The starting design was a 121-residue nanobody, modelled against a Rad60/SUMO-like domain-containing protein from Malvaceae.

Target sequence, possibly one domain of the protein: MTKIKGLSRVKEEDPIVVKVQGQTQANTLNYWMGRNTPLRFLMLDYCERTGAVFEYTRFHVDGLRISSTKTPHDLEMEDGDIIDANSNQSGG

Starting nanobody: QVQLVESGGGSVQAGGSLRLSCAASGVTSGIGRMGWFRQAPGKQREFVAAINLVTGSTYYADSVKGRFTITRDNAKNTMYLQMDSLKPEDTAVYYCNALSLTRYGIVLEYWGQGTQVTVSS

Modelled complex:
Amino acid sequence: MTKIKGLSRVKEEDPIVVKVQGQTQANTLNYWMGRNTPLRFLMLDYCERTGAVFEYTRFHVDGLRISSTKTPHDLEMEDGDIIDANSNQSGG
Amino acid sequence: QVQLVESGGGSVQAGGSLRLSCAASGVTSGIGRMGWFRQAPGKQREFVAAINLVTGSTYYADSVKGRFTITRDNAKNTMYLQMDSLKPEDTAVYYCNALSLTRYGIVLEYWGQGTQVTVSS
């Protein structure tokens, strides 16, 4: 709530901060998003900004790969939770 | 993507003044809000002041209202916090914060590394 005070376009539907942690420190970004917003938007923006190829990038919460169609609500995520982003495909 | 660099921190006596600056660089076109937070030892980070860059509206925590003034330089990507009538309880690390709207409608949050303000009685 208070973190986004003064930004008139941001909805106050109980948003959370999600940190995306890449392979380098330069590729770590913090996102404010709604709990019912598909993580696809975060993943697309992350790849676009970091130069990663979306199709070759995997995202994990607590070591478990997450689908782009899931929301923070679906994954029971809390404020400050970390998504790990990795562009190297395992077993592929 | 956006880097925030604070300056202007330091030590002053109670009743004194300091002016903090935050310069934003990188891809700044989407920044819609800038502001200041502070964290004193053993406490949670707390809101100090913010300015909406679209509307110009300013917001202040009650503990600083009337003493602190947030402004922006229209010619630069720089925000200022004028801190007057400083008290020992204003002692903290002050962090610049910026919110940027992505083309997907979600918000990126950026933080500076912080600048120390110490107010001695």

All structures and binding outcomes described here were computed, and none was measured. Residues are numbered sequentially along each chain, not by an antibody scheme.

The binder held on mainly through its CDR3 loop. Its Val107 and Glu109 made backbone-to-backbone hydrogen bonds with Trp32 and Asn30 in a target strand, while its Ile106 and Leu108 reached between that strand and a helix. Binder residues Thr102, Arg103 and Tyr104 lay along the helix, with Arg103 forming a salt bridge to target Glu48. The binder's Leu99 and, from CDR1, Arg33 met the target's N-terminal stretch. Each trial made one mutation in the incumbent, the best design so far.

Trial 1, Asn97Val, gave a predicted loss. This framework asparagine had no steady contact with the target, whereas valine touched target Ile4, as the binder's Phe37 now did too. The added contacts do not explain the loss, and the mutation was dropped.

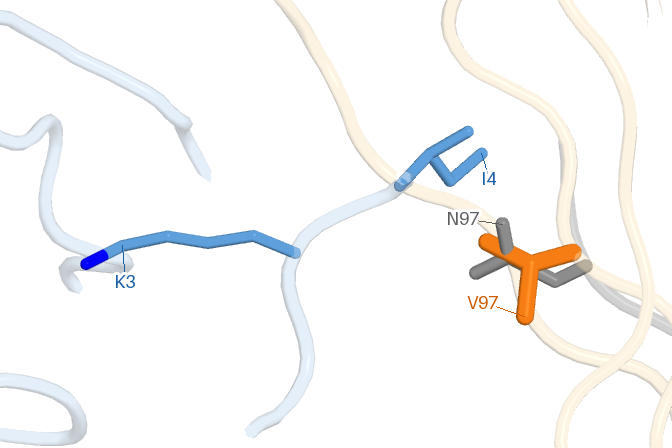
Asn97Val beside target Lys3 and Ile4, with the old side chain in gray, the new one in orange and target residues in blue. Here and below, any dashes link polar atoms that lie close in one sampled model; a bond that most other predictions lack is treated as absent in the text.

Tyr104Asp, in trial 2, brought a large predicted loss. The tyrosine had rested against Phe41, Leu44 and Asp45 of the target helix, and with aspartate the binder could not be placed reliably. Removing a broad ring and putting a negative charge near target Asp45 and Glu48 were probably both costly.

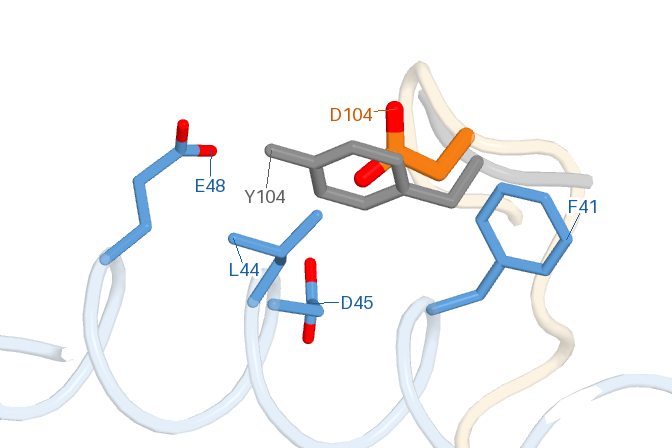
Tyr104Asp, overlaid on the earlier pose, with target Phe41, Leu44, Asp45 and Glu48.

In trial 3, Gly32Val left predicted binding about the same. This CDR1 glycine had only grazed target Leu7. Valine made fuller contact, but the binder's Leu99 lost its hold on that same leucine, so one hydrophobic contact may simply have replaced another. Glycine stayed.

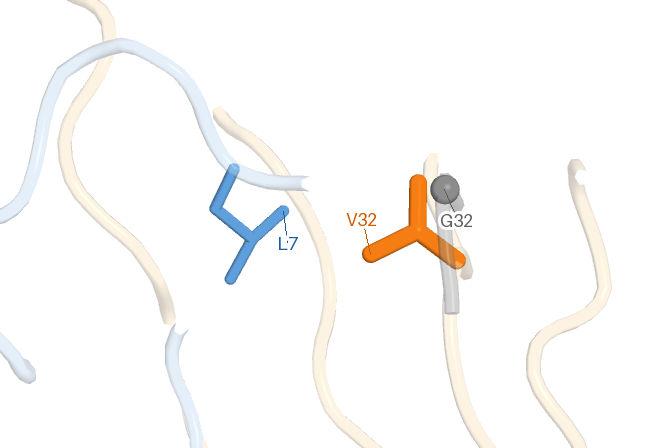
Gly32Val next to target Leu7.

Trial 4 made Ile106His, and the predicted loss was large. Isoleucine had nestled among target Tyr31, Met33, Phe41 and Leu42, a hydrophobic pocket where strand and helix meet. The variant had no dependable binding geometry. Histidine's polar ring needs hydrogen-bond partners when buried, which this pocket was probably ill equipped to supply.

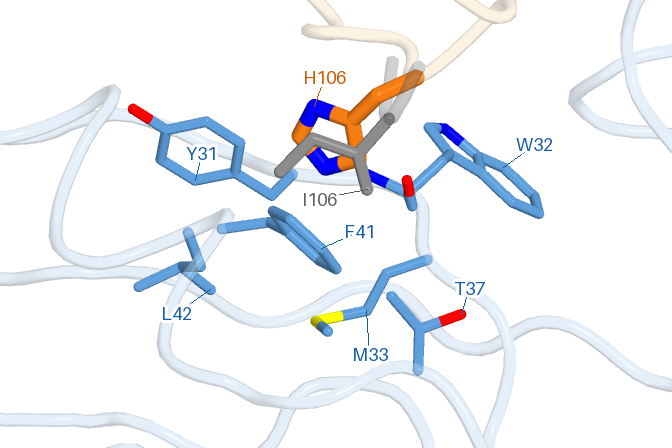
Ile106His, overlaid on the earlier pose, among target Tyr31, Met33, Phe41 and Leu42.

Ala50Arg produced a large predicted loss in trial 5. The CDR2 alanine had made no consistent target contact, and arginine only brushed target Ser8. The binder shifted, however, and its Ile106 parted from target Phe41. A long, charged side chain apparently could not fit here without disturbing the main interface.

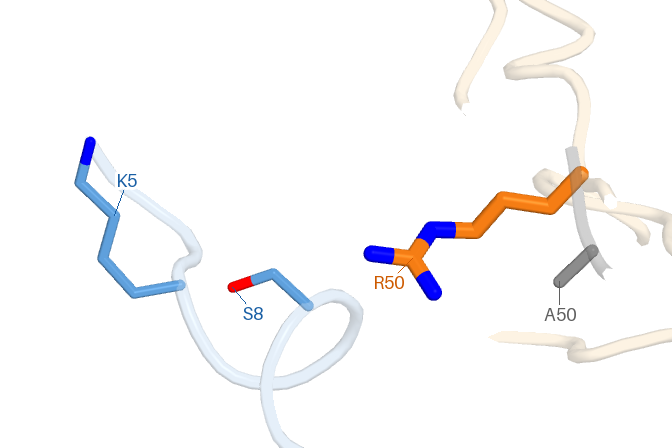
Ala50Arg with target Lys5 and Ser8.

Trial 6, Glu109Leu, yielded a predicted gain and became the incumbent. Glutamate had both touched and hydrogen-bonded to target Trp32. Leucine gave up those interactions, kept the backbone bond to target Asn30 and settled against target Val17. A nonpolar contact may have been worth more here than the lost hydrogen bond, since a carboxylate pays heavily for shedding water at an interface.

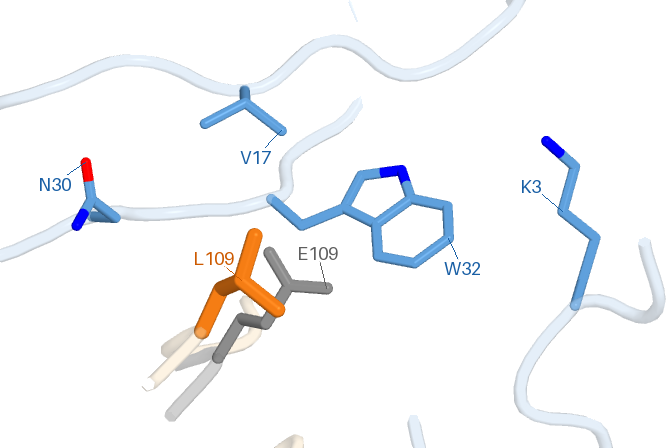
Glu109Leu with target Val17, Asn30 and Trp32.

With Thr28Val, trial 7 was a predicted draw. Neither residue at this CDR1 position engaged the target steadily. Elsewhere, binder Arg33 gained contact with target Lys5, including a hydrogen bond to its backbone, while binder Gln1 lost a hydrogen bond to the backbone of target Arg49. The mutation was not kept.

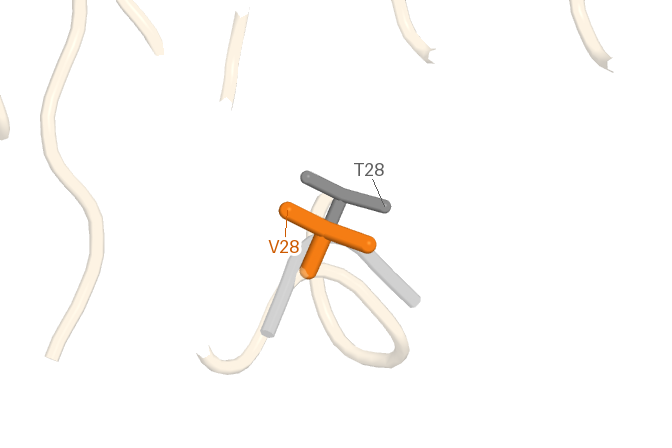
Thr28Val, with no target residue near enough to draw.

Val107Tyr, in trial 8, gave a predicted gain and was carried forward alongside Leu109. Like valine, tyrosine lay against target Trp32 and shared a backbone hydrogen bond with it. The partner was unchanged, so the reason is uncertain, but an aromatic ring can cover more of a tryptophan than valine can. The gain came even though binder Gln1 lost its hydrogen bond to the backbone of target Arg49.

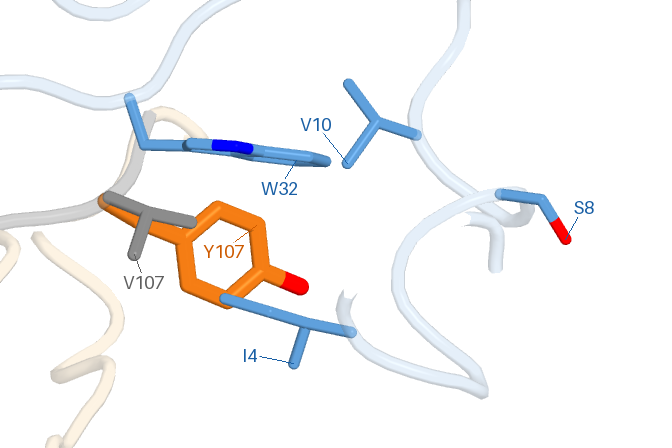
Val107Tyr with target Ile4, Ser8, Val10 and Trp32.

Trial 9 introduced Leu109Pro, at a large predicted loss. Leucine had touched target Val17 and Asn30 and bonded to the Asn30 backbone. Proline contacted target Asn30, Tyr31 and Trp32, but that bond was gone. The binder moved, its Leu99 leaving target Leu7 and its Leu108 leaving target Leu29. Proline has no backbone NH to donate, which probably undid this end of the strand pairing.

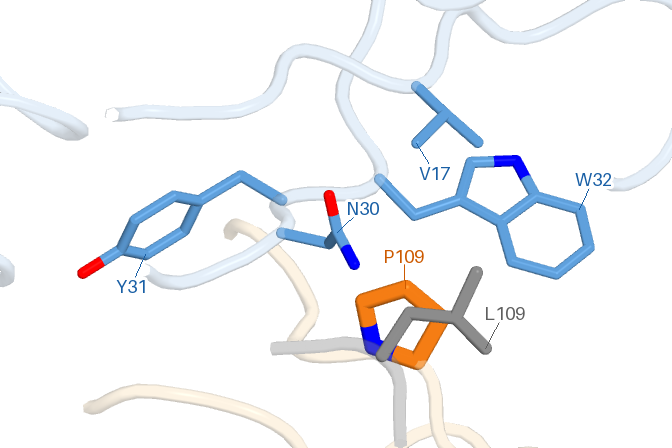
Leu109Pro with target Val17, Asn30, Tyr31 and Trp32.

Ile106Val made little predicted difference in trial 10. Shorter by one carbon, valine still reached target Tyr31, Met33 and Phe41, though no longer Leu42. Set beside the histidine result, this suggests that the pocket depended more on a branched, nonpolar occupant than on being completely filled. The incumbent kept isoleucine.

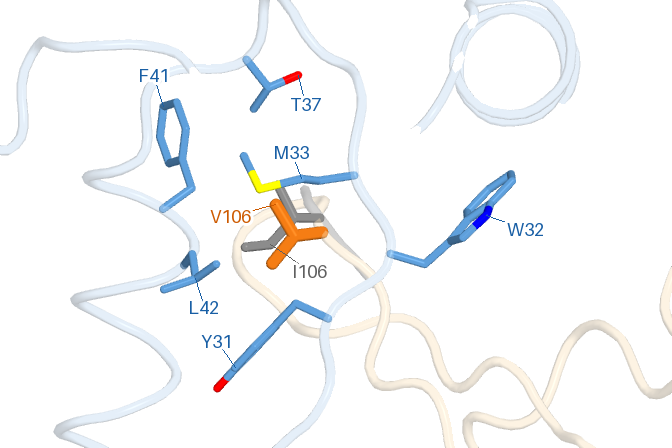
Ile106Val among target Tyr31, Met33, Phe41 and Leu42.

Trial 11, Arg33Gly, gave neither a predicted gain nor a loss. In the incumbent, arginine lay against target Gly6 and Leu7, whereas glycine scarcely reached Leu7. Other binder residues may have compensated: Asn52 bonded to the backbone of target Gly6, Leu99 met target Ile4, and Trp111 met target Met1. Arginine seemed dispensable, but it remained in place.

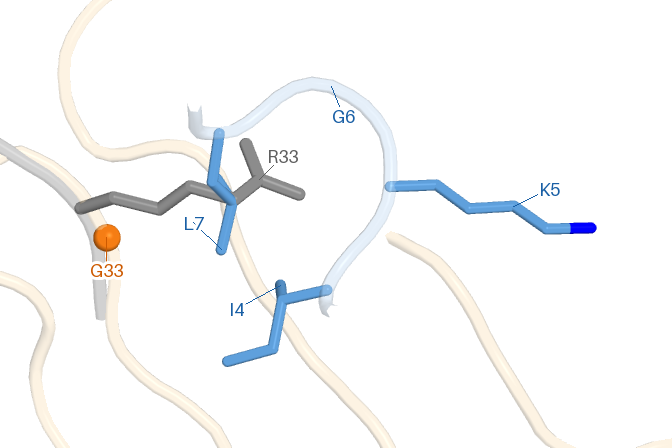
Arg33Gly beside target Ile4, Lys5, Gly6 and Leu7.

In trial 12, Arg33Trp caused a large predicted loss. Instead of meeting target Gly6 and Leu7, tryptophan turned up on the target helix, against Phe41, Leu44 and Asp45, with a hydrogen bond to Asp45. The binder had repositioned, and its Leu99 lost target Leu7. That helix patch was where binder Tyr104 sat in the incumbent, so the new contacts probably came at the expense of a better arrangement.

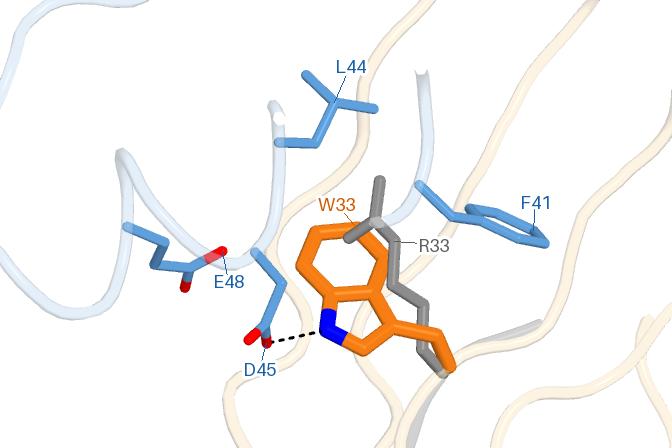
Arg33Trp, with the old binder overlaid on the new pose, near target Phe41, Leu44, Asp45 and Glu48.

Tyr104Asn led to a predicted loss in trial 13. Asparagine preserved the contacts with target Leu44 and Asp45, as well as a hydrogen bond to target Glu48 that tyrosine made in the incumbent. Both it and binder Thr102 also formed new hydrogen bonds to Asp45. Contact with target Phe41 vanished, however, and the extra polar bonds apparently could not replace the aromatic packing. The loss was milder than with aspartate, consistent with an added penalty for negative charge.

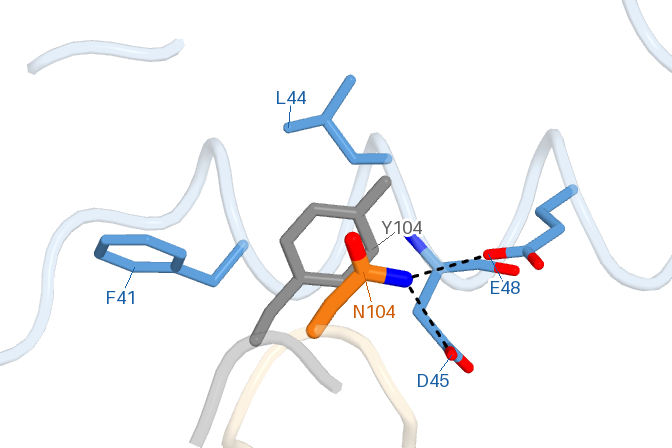
Tyr104Asn with target Phe41, Leu44, Asp45 and Glu48.

Trial 14, Arg33Phe, left the prediction essentially level, and the incumbent stood. Phenylalanine retained the contact with target Leu7 but not Gly6. With arginine, glycine and phenylalanine all comparable, tryptophan's trouble more likely came from its particular bulk and shape than from being aromatic or uncharged.

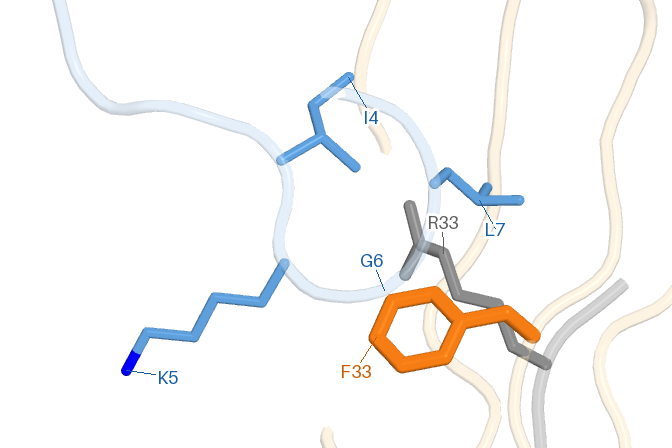
Arg33Phe beside target Ile4, Lys5, Gly6 and Leu7.

For Leu108Trp, trial 15 returned a large predicted loss. Leucine had fitted among target Leu29, Tyr31 and Arg49. Tryptophan kept Tyr31 and Arg49 but exchanged Leu29 for Asp45, to which it hydrogen-bonded. The double ring was plausibly too big for the space leucine filled, and a polar bond a poor substitute for that fit.

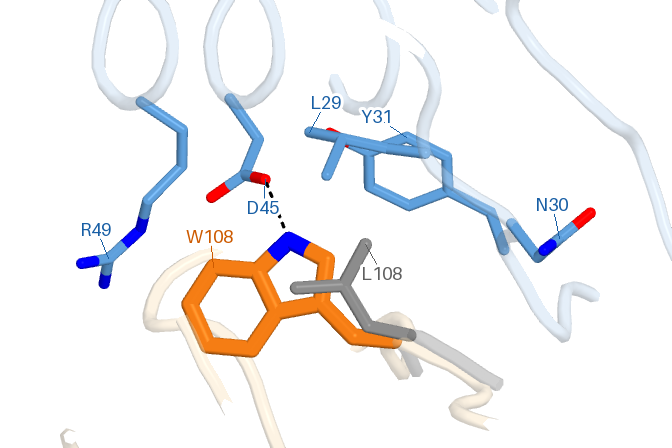
Leu108Trp with target Leu29, Tyr31, Asp45 and Arg49.

Trial 16 made Tyr107Pro, a predicted loss. Proline still touched target Trp32 and retained a backbone hydrogen bond with it, presumably through its own carbonyl. This may be why it cost less than proline at position 109. The contacts alone do not explain the decline, though losing the aromatic surface is a reasonable guess.

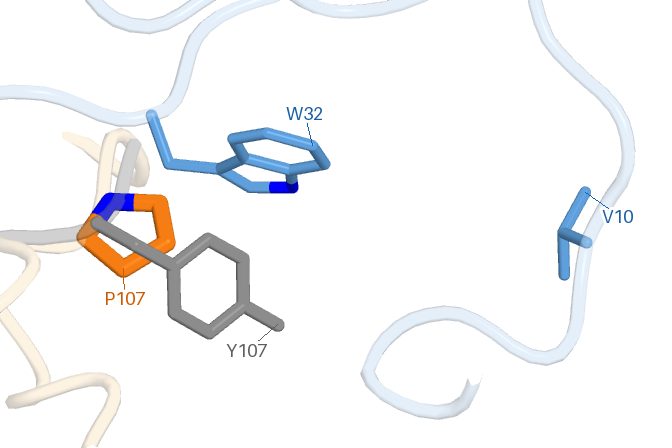
Tyr107Pro with target Val10 and Trp32.

Tyr107Thr, in trial 17, also came out as a predicted loss. Threonine maintained both the backbone bond and the contact with target Trp32, while the neighbouring binder Ile106 lost touch with target Met33. Valine, proline and threonine had now all fallen short of tyrosine, supporting the idea that a broad ring suited this position.

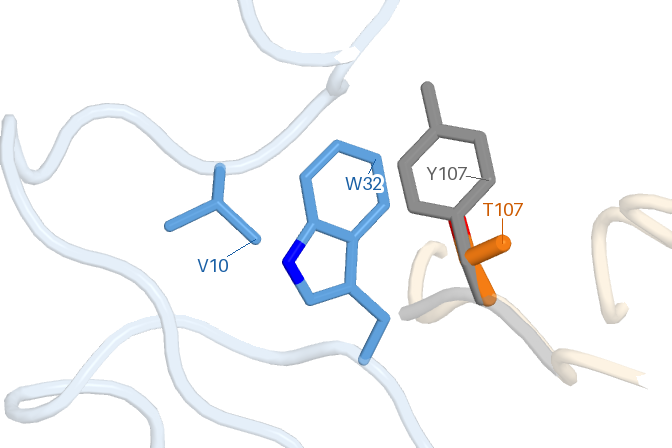
Tyr107Thr with target Val10 and Trp32.

In trial 18, Gly32Glu delivered a predicted gain and was kept. Neither glycine nor glutamate held a steady contact with the target, so the contacts offer no explanation. Glutamate might have restrained CDR1 or drawn on long-range attraction to the target's lysine-rich N-terminal stretch. Valine's lack of effect here, in an earlier design, argues against stiffening alone, but both ideas are speculative.

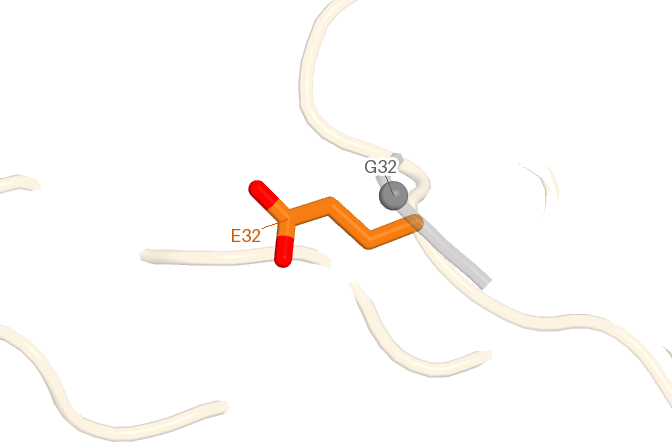
Gly32Glu, with no target residue near enough to draw.

The best design was therefore Gly32Glu + Val107Tyr + Glu109Leu, which showed a large predicted gain over the start and a confidently modelled interface.

Final nanobody: QVQLVESGGGSVQAGGSLRLSCAASGVTSGIERMGWFRQAPGKQREFVAAINLVTGSTYYADSVKGRFTITRDNAKNTMYLQMDSLKPEDTAVYYCNALSLTRYGIYLLYWGQGTQVTVSS

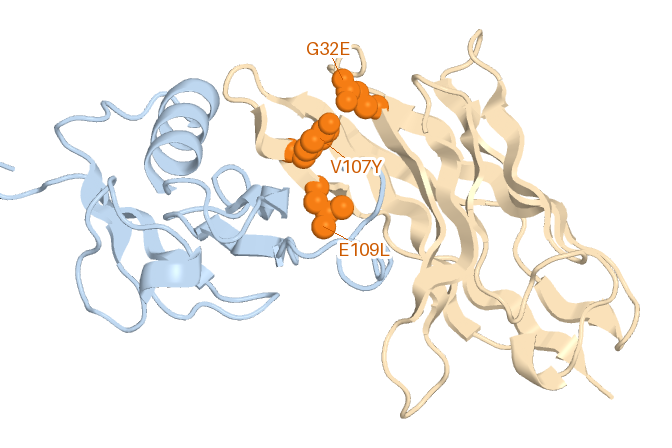
The whole final complex, with the target in pale blue, the binder in pale orange and the side chains from Gly32Glu + Val107Tyr + Glu109Leu as orange spheres.

Against this target, the predictions favor a CDR3 that pairs its backbone with target Asn30 and Trp32 and covers the surrounding nonpolar surface. On the binder, they favor tyrosine at 104 against target Phe41 and Leu44, and isoleucine or valine at 106 in the pocket between strand and helix. They also favor tyrosine at 107 over target Trp32, leucine at 108 beside target Leu29 and Tyr31, and leucine at 109 against target Val17. Binder Leu99, Thr102 and the salt-bridging Arg103 remained in the interface, but their importance went untested. In CDR1, glutamate is preferred at 32 for unclear reasons, and position 33 accepts quite different side chains.

The predictions disfavor small polar or acidic residues at binder position 104, histidine at 106, small side chains at 107 and proline in the paired strand, especially at 109. They also warn against valine at 97 and against the bulk of tryptophan at 33 or 108 or arginine at 50. Overall, they reward well-fitted nonpolar and aromatic contacts on an intact backbone pairing more than extra side-chain hydrogen bonds.